An arginine with acidic neighbors on its helix marks this site on large ribosomal subunit protein uL29 from Methylococcus capsulatus. The binder was an antibody Fv, numbered sequentially along each chain. All structures and binding effects came from computation, and none was measured.

Target: MMKASELRAKQVEELKSTLMDLHREAFSLRMQKATGQLSHFHRIRAVRRDIARVNMVLAEKGGKV

Starting antibody: VH: QVQLVQSGAEVKKPGSSVKVSCKASGGSLRYSAISWVRQAPGQGLEWMGWIRIFSGITNYAQKFQGRVIITADESSNTAYMELNSLKSEDTAVYYCAKHFYIFDSSGGQGYGTVFGIWGQGTMVTVSS VL: DIVLTQTPLSLPVSLGDQASISCRSSQSLVDSNGNNLLHWYLQKPGQSPKLLIYKASNRFSGVPDRFSGSGSGTDFTLKISRVEAEDLGVYFCSQTTQSPPYTFGAGTKLELK

This is the structural model for those sequences.
Amino acid sequence: MMKASELRAKQVEELKSTLMDLHREAFSLRMQKATGQLSHFHRIRAVRRDIARVNMVLAEKGGKV
Amino acid sequence: QVQLVQSGAEVKKPGSSVKVSCKASGGSLRYSAISWVRQAPGQGLEWMGWIRIFSGITNYAQKFQGRVIITADESSNTAYMELNSLKSEDTAVYYCAKHFYIFDSSGGQGYGTVFGIWGQGTMVTVSS
Amino acid sequence: DIVLTQTPLSLPVSLGDQASISCRSSQSLVDSNGNNLLHWYLQKPGQSPKLLIYKASNRFSGVPDRFSGSGSGTDFTLKISRVEAEDLGVYFCSQTTQSPPYTFGAGTKLELK
């Protein structure tokens, strides 16, 4: 799990790169889930929480459009 | 800043296997992908495969399919590359490299993978 | 596999010269958004490769503006407007079009005359 304090230390461009990594991970896990592996909900949920946290920190820094 | 530190040089006999480690410091590899790329002496670069650390999903170049095994240990922040059935032509420096995805104006349309951080390389010499 | 052909393989220069390196791809490197997924790396003697240019023409962080990339589709060029001593080494083009395998050109050695 990524901590907000660590994310707040990152610059906006680094946070955007982190968000892209998280979206790619979410896609990979959805593909694993399609093959019926039971532990996938736990990992999918972890990635979703981290996506939400990165987006929250981006909003705090004015990293929106 | 993430740094990648690889295990030390190895001398191997033909037919044996080698396992090279790539440990990150200064940041987590959890949601990263790591590629392995090799370079024979005086030669160019050859991509071997990648792993996504958290999911464990791999993709191997066809040339290495069946001989290479790329794994990761998220808790130790380390990726591994094992190459089996070694031949003299496998003598090379083996690099790990962290994938970077360059964010673009179209919302991060994901094919812009680049190798932004490289390990220092591990020389593997295969000789009788 | 996508083959990348670099020319020349060896490029002798004097400091201050302009240098030009070509990379040609066996197939188009344009993605669905119009991005050219061709990248340039420099490997200095005894060092790991380092990223210079991504997506044909974009300088990576910290790369001096004397480096420029151009081209599209299958034909790409890296130019150095005035070669400095720290620019010597081997230059590789690389492609990351949609699906592996990722491939590299054979390299161009930039060296002093």

Each design was compared with the parent, meaning the best design up to that point. The starting antibody could not be placed reliably on the target.

Heavy Tyr31Leu in CDR-H1 with Phe54Leu in CDR-H2 was predicted to bind worse. Both replacements traded an aromatic ring for a smaller branched side chain, but neither parent nor design had a dependable pose from which to explain the loss.

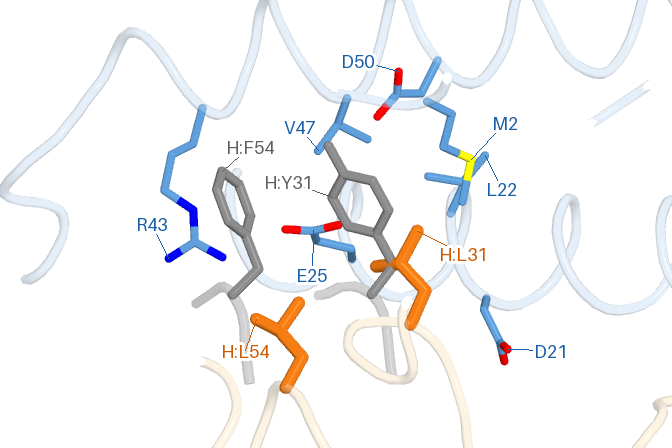
Heavy Tyr31Leu and Phe54Leu near target Leu22, Glu25 and Val47, with old side chains gray, new ones orange and target residues blue. Each close-up shows one of several predicted models, with close polar atoms joined by dashes; the description keeps to bonds found in a majority of the models.

Heavy Tyr31Asp, Ser55Met and Gly110Thr, one replacement in each heavy CDR, also gave a poorer predicted binder. Its position on the target remained uncertain, leaving no contacts to interpret.

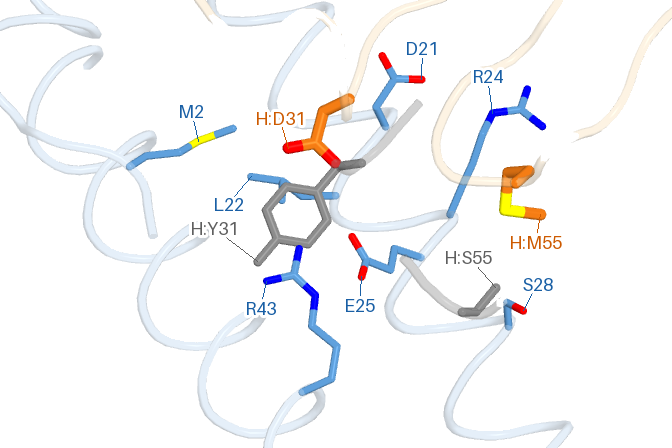
Heavy Tyr31Asp and Ser55Met near target Leu22, Arg24 and Ser28.

Heavy Ser55Leu with Tyr101Arg was predicted to bind far better and became the parent. A well-defined complex now emerged. Leu55 in CDR-H2 rested against target Leu29, a natural hydrophobic pairing that a small, polar serine could hardly supply. Arg101 in CDR-H3 lay along target Ser17 and Met20 and formed a salt bridge with Asp21, although it also came close to the like charge of Arg24. This comparison alone could not divide the credit.

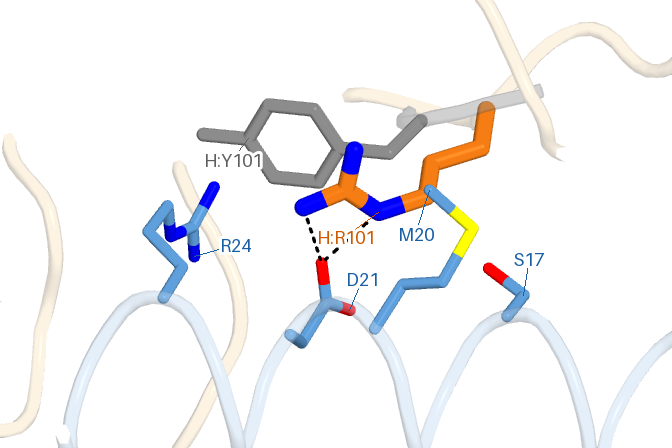
Heavy Tyr101Arg beside target Ser17, Met20, Asp21 and Arg24.

Heavy Ala33Trp with Phe54Glu was computed to be highly unfavorable, and the pose became uncertain. Ala33 had just grazed target Arg24, so tryptophan may have been too bulky there. Phe54 had lain against target Glu25, Arg43 and Val47, and glutamate would have exchanged that broad nonpolar surface for a negative charge near Glu25.

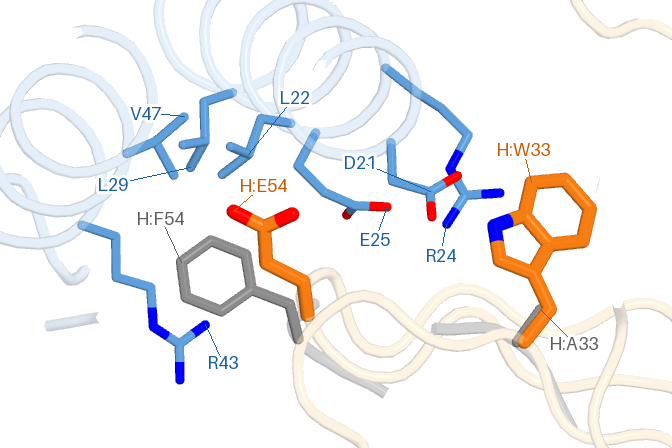
Heavy Phe54Glu and Ala33Trp, laid onto the parent's pose, near target Arg24, Glu25, Arg43 and Val47.

Heavy Leu55Met with Phe103His was a much poorer predicted binder, again without a reliable placement. In the parent, Leu55 had met target Leu29, while Phe103 in CDR-H3 had covered Lys16, Ser17 and Met20. A more flexible methionine and a more polar histidine might each have fitted these surfaces less well.

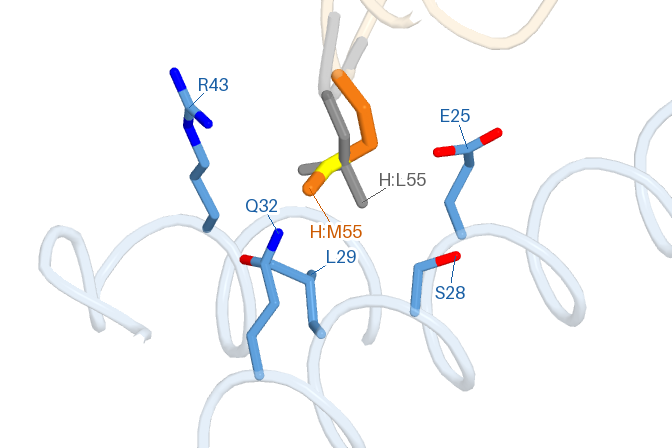
Heavy Leu55Met near target Ser28, Leu29 and Gln32.

Heavy Arg30Asp, Arg52Asn and Arg101Thr together were predicted to bind far worse, and no clear complex remained. These arginines had formed salt bridges with target Asp50, Glu25 and Asp21, respectively. Arg52 had also hydrogen-bonded to target Ser28 and the backbone of Arg24. Stripping so much positive charge from opposite acidic residues was a plausible cause, though no single arginine could be blamed.

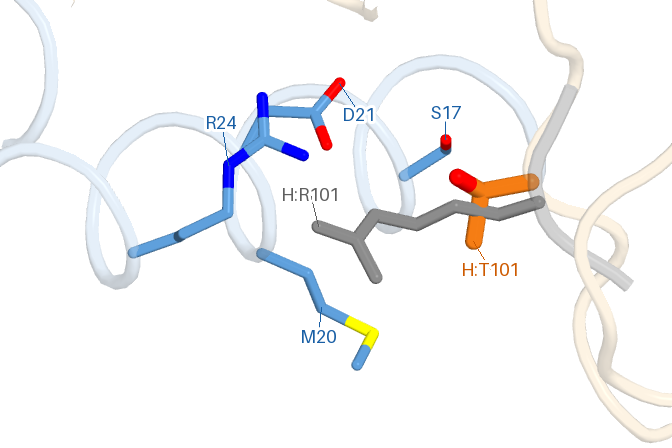
Heavy Arg101Thr, laid onto the parent's pose, beside target Asp21 and Arg24.

Heavy Arg101Tyr and Gln109Asn with light Phe60Tyr gave a better predicted binder, and all three were carried forward. The restored Tyr101 lay across target Ser17, Met20 and Asp21, and its backbone hydrogen-bonded to Ser17. It gave up the salt bridge but hydrogen-bonded to target Arg24, turning a likely repulsion into an attraction. Heavy Asn109 lost glutamine's faint touch on Met20, heavy Phe103 drew away from Ser17, and light position 60 had no lasting contact before or after.

Position 101 therefore offered the likeliest explanation. Since the starting antibody also had Tyr101, the result pointed to Leu55 as the probable source of the earlier gain.

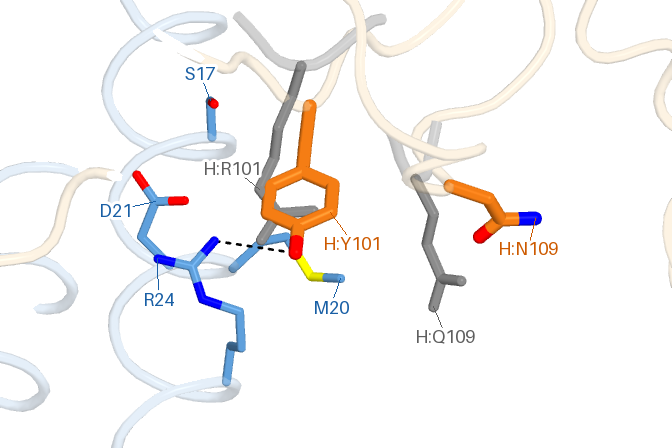
Heavy Arg101Tyr and Gln109Asn with target Ser17, Met20, Asp21 and Arg24.

Heavy Gly108Tyr with Tyr111Phe, both in CDR-H3, was computed to be unfavorable. Neither position had engaged the target in the parent, and the new Tyr108 only brushed target Lys64. The contacts did not account for the decline.

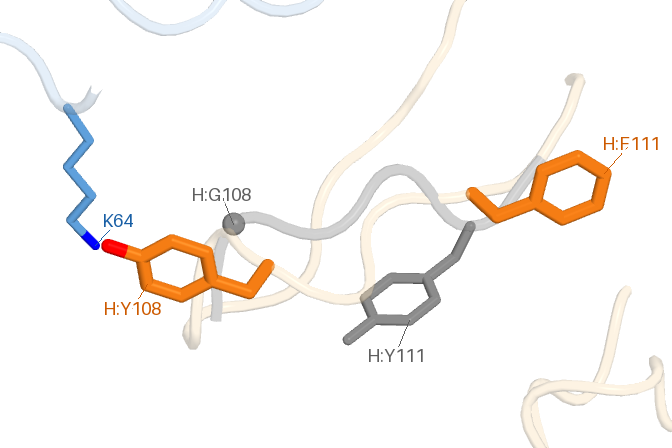
Heavy Gly108Tyr and Tyr111Phe with target Lys64.

Heavy Gly108Tyr with Gly116Leu was predicted to bind better and became the new parent. Neither position held a persistent target contact before or after. Replacing glycines restricts a backbone and might have steadied CDR-H3, but that was conjecture. Tyr108 had now appeared in both a loss and a gain, so it could not be credited alone.

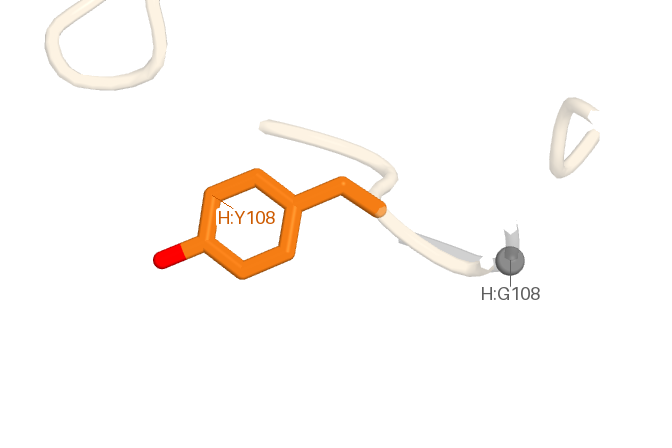
Heavy Gly108Tyr, with the parent laid onto the new pose and no target residue close enough to draw.

Heavy Tyr101Met with Phe103Gln was computed to be roughly neutral, and the parent was kept. Met101 preserved the backbone hydrogen bond to target Ser17 and the packing against Ser17 and Met20, but lost the contacts with Asp21 and Arg24. Gln103 merely skimmed target Lys16, where phenylalanine had covered Lys16 and Met20, while heavy Phe100 gained contact with target Glu13. Neither replaced ring seemed indispensable, perhaps because long, uncharged side chains and a neighbor's adjustment could compensate.

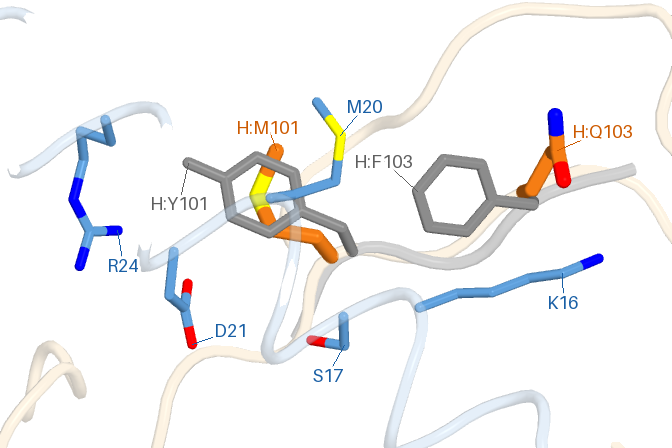
Heavy Tyr101Met and Phe103Gln along target Lys16, Ser17, Met20, Asp21 and Arg24.

Heavy Phe54Tyr, Ile57Val and Phe103Gly produced a much poorer predicted binder. Tyr54 kept target Arg43 and Val47 but lost Glu25, Val57 lost isoleucine's slight contact with Ser28, and Gly103 left Lys16 and Met20 behind entirely. Heavy Tyr31 gained contact with target Glu25 and Val47, and heavy Leu55 with Glu25, but Tyr31 lost its backbone hydrogen bond to Arg24. The new packing apparently could not offset the losses.

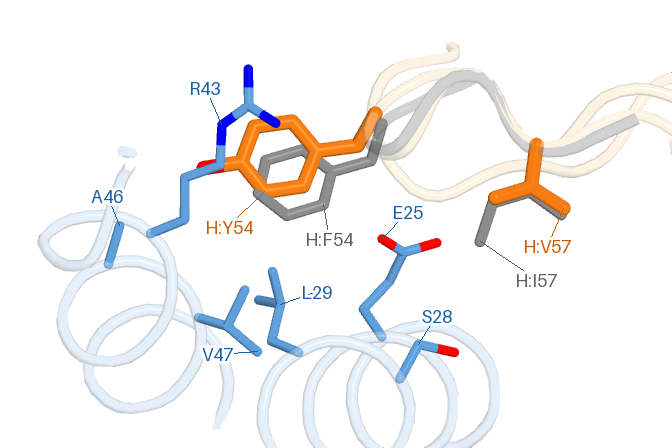
Heavy Phe54Tyr and Ile57Val near target Glu25, Ser28, Arg43 and Val47.

Heavy Asn109Gln with light Gln98Pro left predicted binding about the same and was not adopted. Asn109 had only grazed target Met20 in this parent, Gln109 made no lasting contact, and light position 98 in CDR-L3 stayed out of the interface. Little was at stake in the contacts of either position.

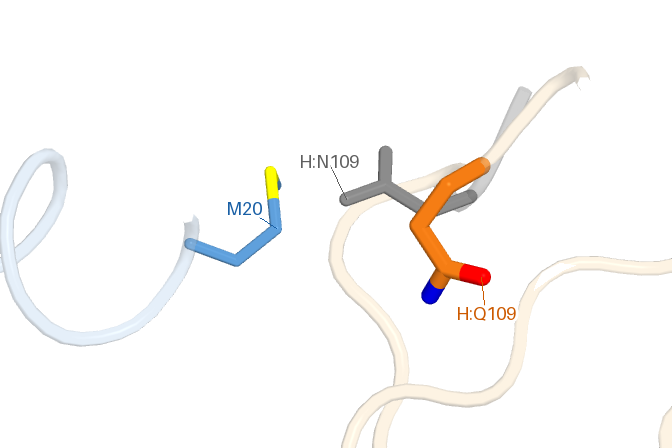
Heavy Asn109Gln near target Met20.

Heavy Phe100Tyr with Tyr101Arg was predicted to bind far worse. Tyr100 stayed against target Ser17 and hydrogen-bonded to the backbone of Glu13, but lost phenylalanine's packing with Glu14. Arg101 again approached the positive charge of target Arg24, this time without a salt bridge to Asp21. That uncompensated repulsion may have contributed, and new contacts from heavy Tyr31 and Leu55 to target Glu25 did not rescue the design.

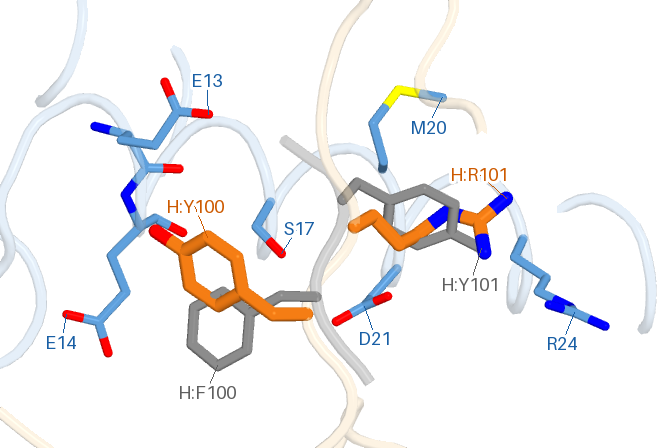
Heavy Tyr101Arg and Phe100Tyr near target Glu13, Glu14, Ser17, Asp21 and Arg24.

Heavy Phe100Arg, Tyr101Asn and Phe103Leu were computed to be strongly unfavorable, with no trustworthy pose. The parent's rings had covered the target helix from Glu14 to Arg24. Removing them all at once probably took away too much fitted surface.

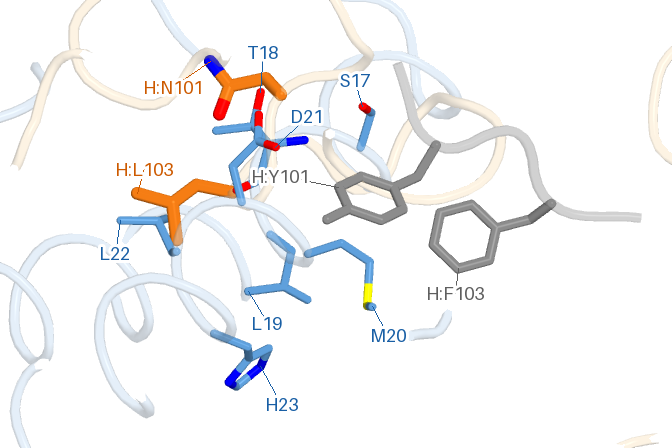
Heavy Tyr101Asn and Phe103Leu, laid onto the parent's pose, near target Ser17, Met20 and Asp21.

Heavy Leu55Met with Tyr101Leu was a far poorer predicted binder and could not be placed reliably. It altered the contact with target Leu29 and removed the hydroxyl group available to Arg24. Methionine at heavy 55 had appeared only in losing designs, though always with other replacements, and branched leucine may have followed the helix less well than tyrosine or methionine at 101.

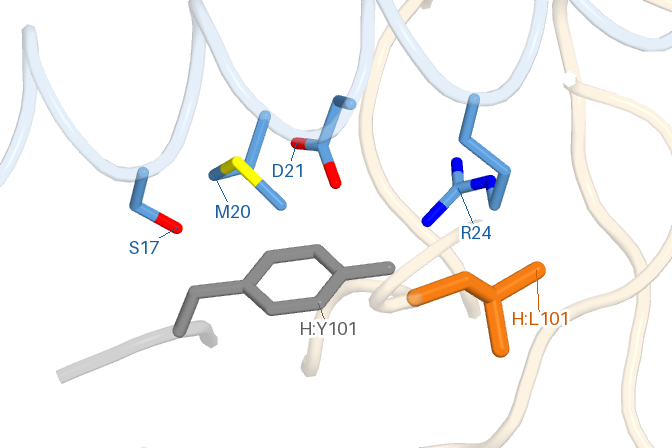
Heavy Tyr101Leu, laid onto the parent's pose, beside target Ser17, Met20, Asp21 and Arg24.

Heavy Tyr31Lys, Arg52Glu and Tyr101Met were predicted to bind much worse, and the complex lost definition. Tyr31 had nestled against target Met2, Leu22 and Asp50 and hydrogen-bonded to Asp50, a mixed role poorly suited to lysine. Glu52 would have put a negative charge where arginine had paired with target Glu25. Because Met101 had been tolerated earlier, the other two replacements were the likelier causes.

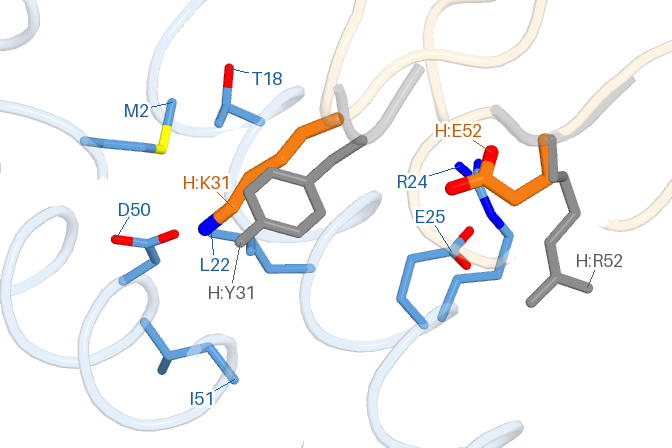
Heavy Tyr31Lys and Arg52Glu, laid onto the parent's pose, near target Met2, Leu22, Glu25 and Asp50.

Heavy Phe54Ile with Tyr101Gln was computed to be very unfavorable and left the pose unresolved. The design gave up a ring against target Glu25, Arg43 and Val47 and another across Ser17, Met20 and Asp21, probably weakening the CDR-H2 and CDR-H3 patches together.

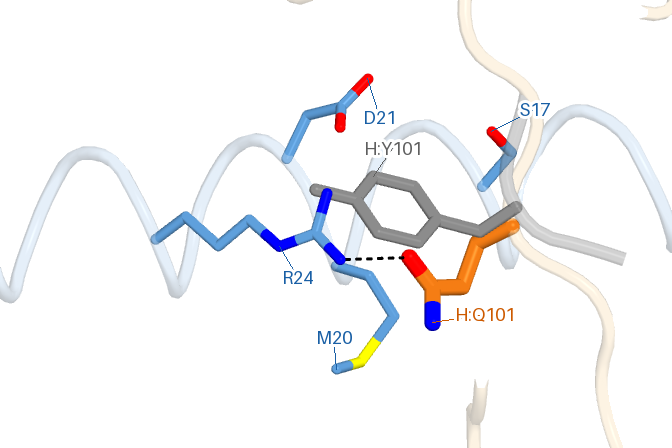
Heavy Tyr101Gln beside target Ser17, Met20, Asp21 and Arg24.

Heavy Phe54Ile with Phe100Val was a poorer predicted binder. Ile54 retained target Glu25 and Arg43 and added a backbone hydrogen bond to Arg43, but no longer reached Val47. Val100 lost target Glu14 and scarcely met Ser17. Heavy Tyr31 picked up contact with Glu25 and Val47, and heavy Arg52 packed closer to Glu25, yet the smaller side chains seemed unable to match the reach of the rings.

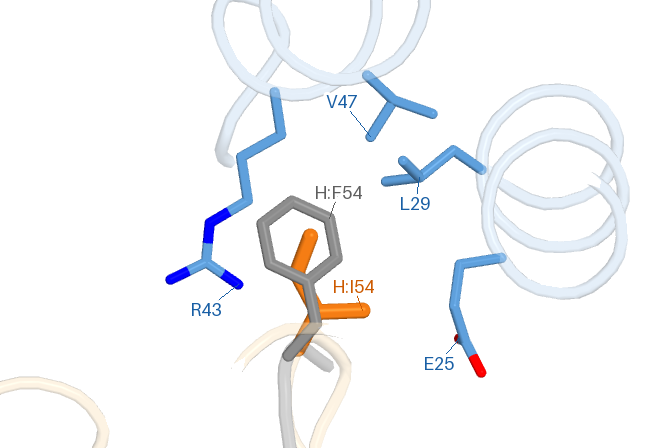
Heavy Phe54Ile near target Glu25, Leu29, Arg43 and Val47.

The best design overall carried heavy Ser55Leu, Gly108Tyr, Gln109Asn and Gly116Leu with light Phe60Tyr. It had a confidently modelled interface and was predicted to bind far better than the starting antibody.

Final antibody: VH: QVQLVQSGAEVKKPGSSVKVSCKASGGSLRYSAISWVRQAPGQGLEWMGWIRIFLGITNYAQKFQGRVIITADESSNTAYMELNSLKSEDTAVYYCAKHFYIFDSSGYNGYGTVFLIWGQGTMVTVSS VL: DIVLTQTPLSLPVSLGDQASISCRSSQSLVDSNGNNLLHWYLQKPGQSPKLLIYKASNRYSGVPDRFSGSGSGTDFTLKISRVEAEDLGVYFCSQTTQSPPYTFGAGTKLELK

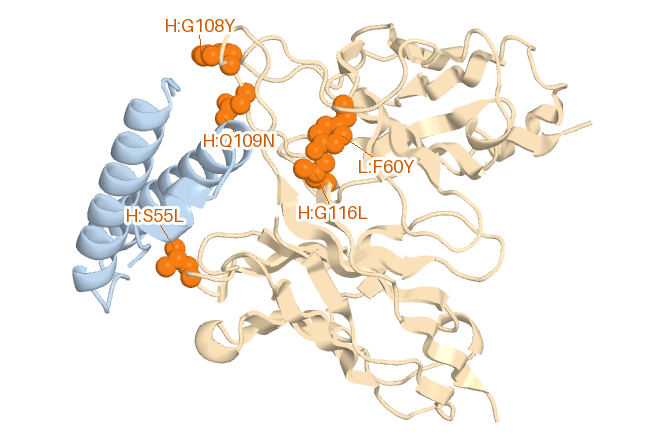
The final complex, with the target pale blue, the antibody pale orange and side chains that differ from the start as orange spheres.

The predictions favored an interface carried by the heavy chain. Tyr31 supplied a ring for target Met2 and Leu22 and a hydrogen bond to Asp50, while Arg52 supplied a positive charge for Glu25 and hydrogen bonds to Ser28 and the Arg24 backbone. Phenylalanine at heavy 54 suited target Glu25, Arg43 and Val47, and leucine at 55 suited Leu29. In CDR-H3, the preferred arrangement was Phe100 against target Glu14 and Ser17, Tyr101 across Met20 and Asp21 toward Arg24, and Phe103 against Lys16 and Met20, although Met101 with Gln103 did about as well.

With the caution that replacements were always tested in combination, the predictions argued against acidic residues facing target Glu25, bulk at heavy 33, methionine at 55, smaller side chains at 31, 54 or 100, and glycine at 103. Near target Arg24, they favored an uncharged side chain with long reach at heavy 101 over another positive charge.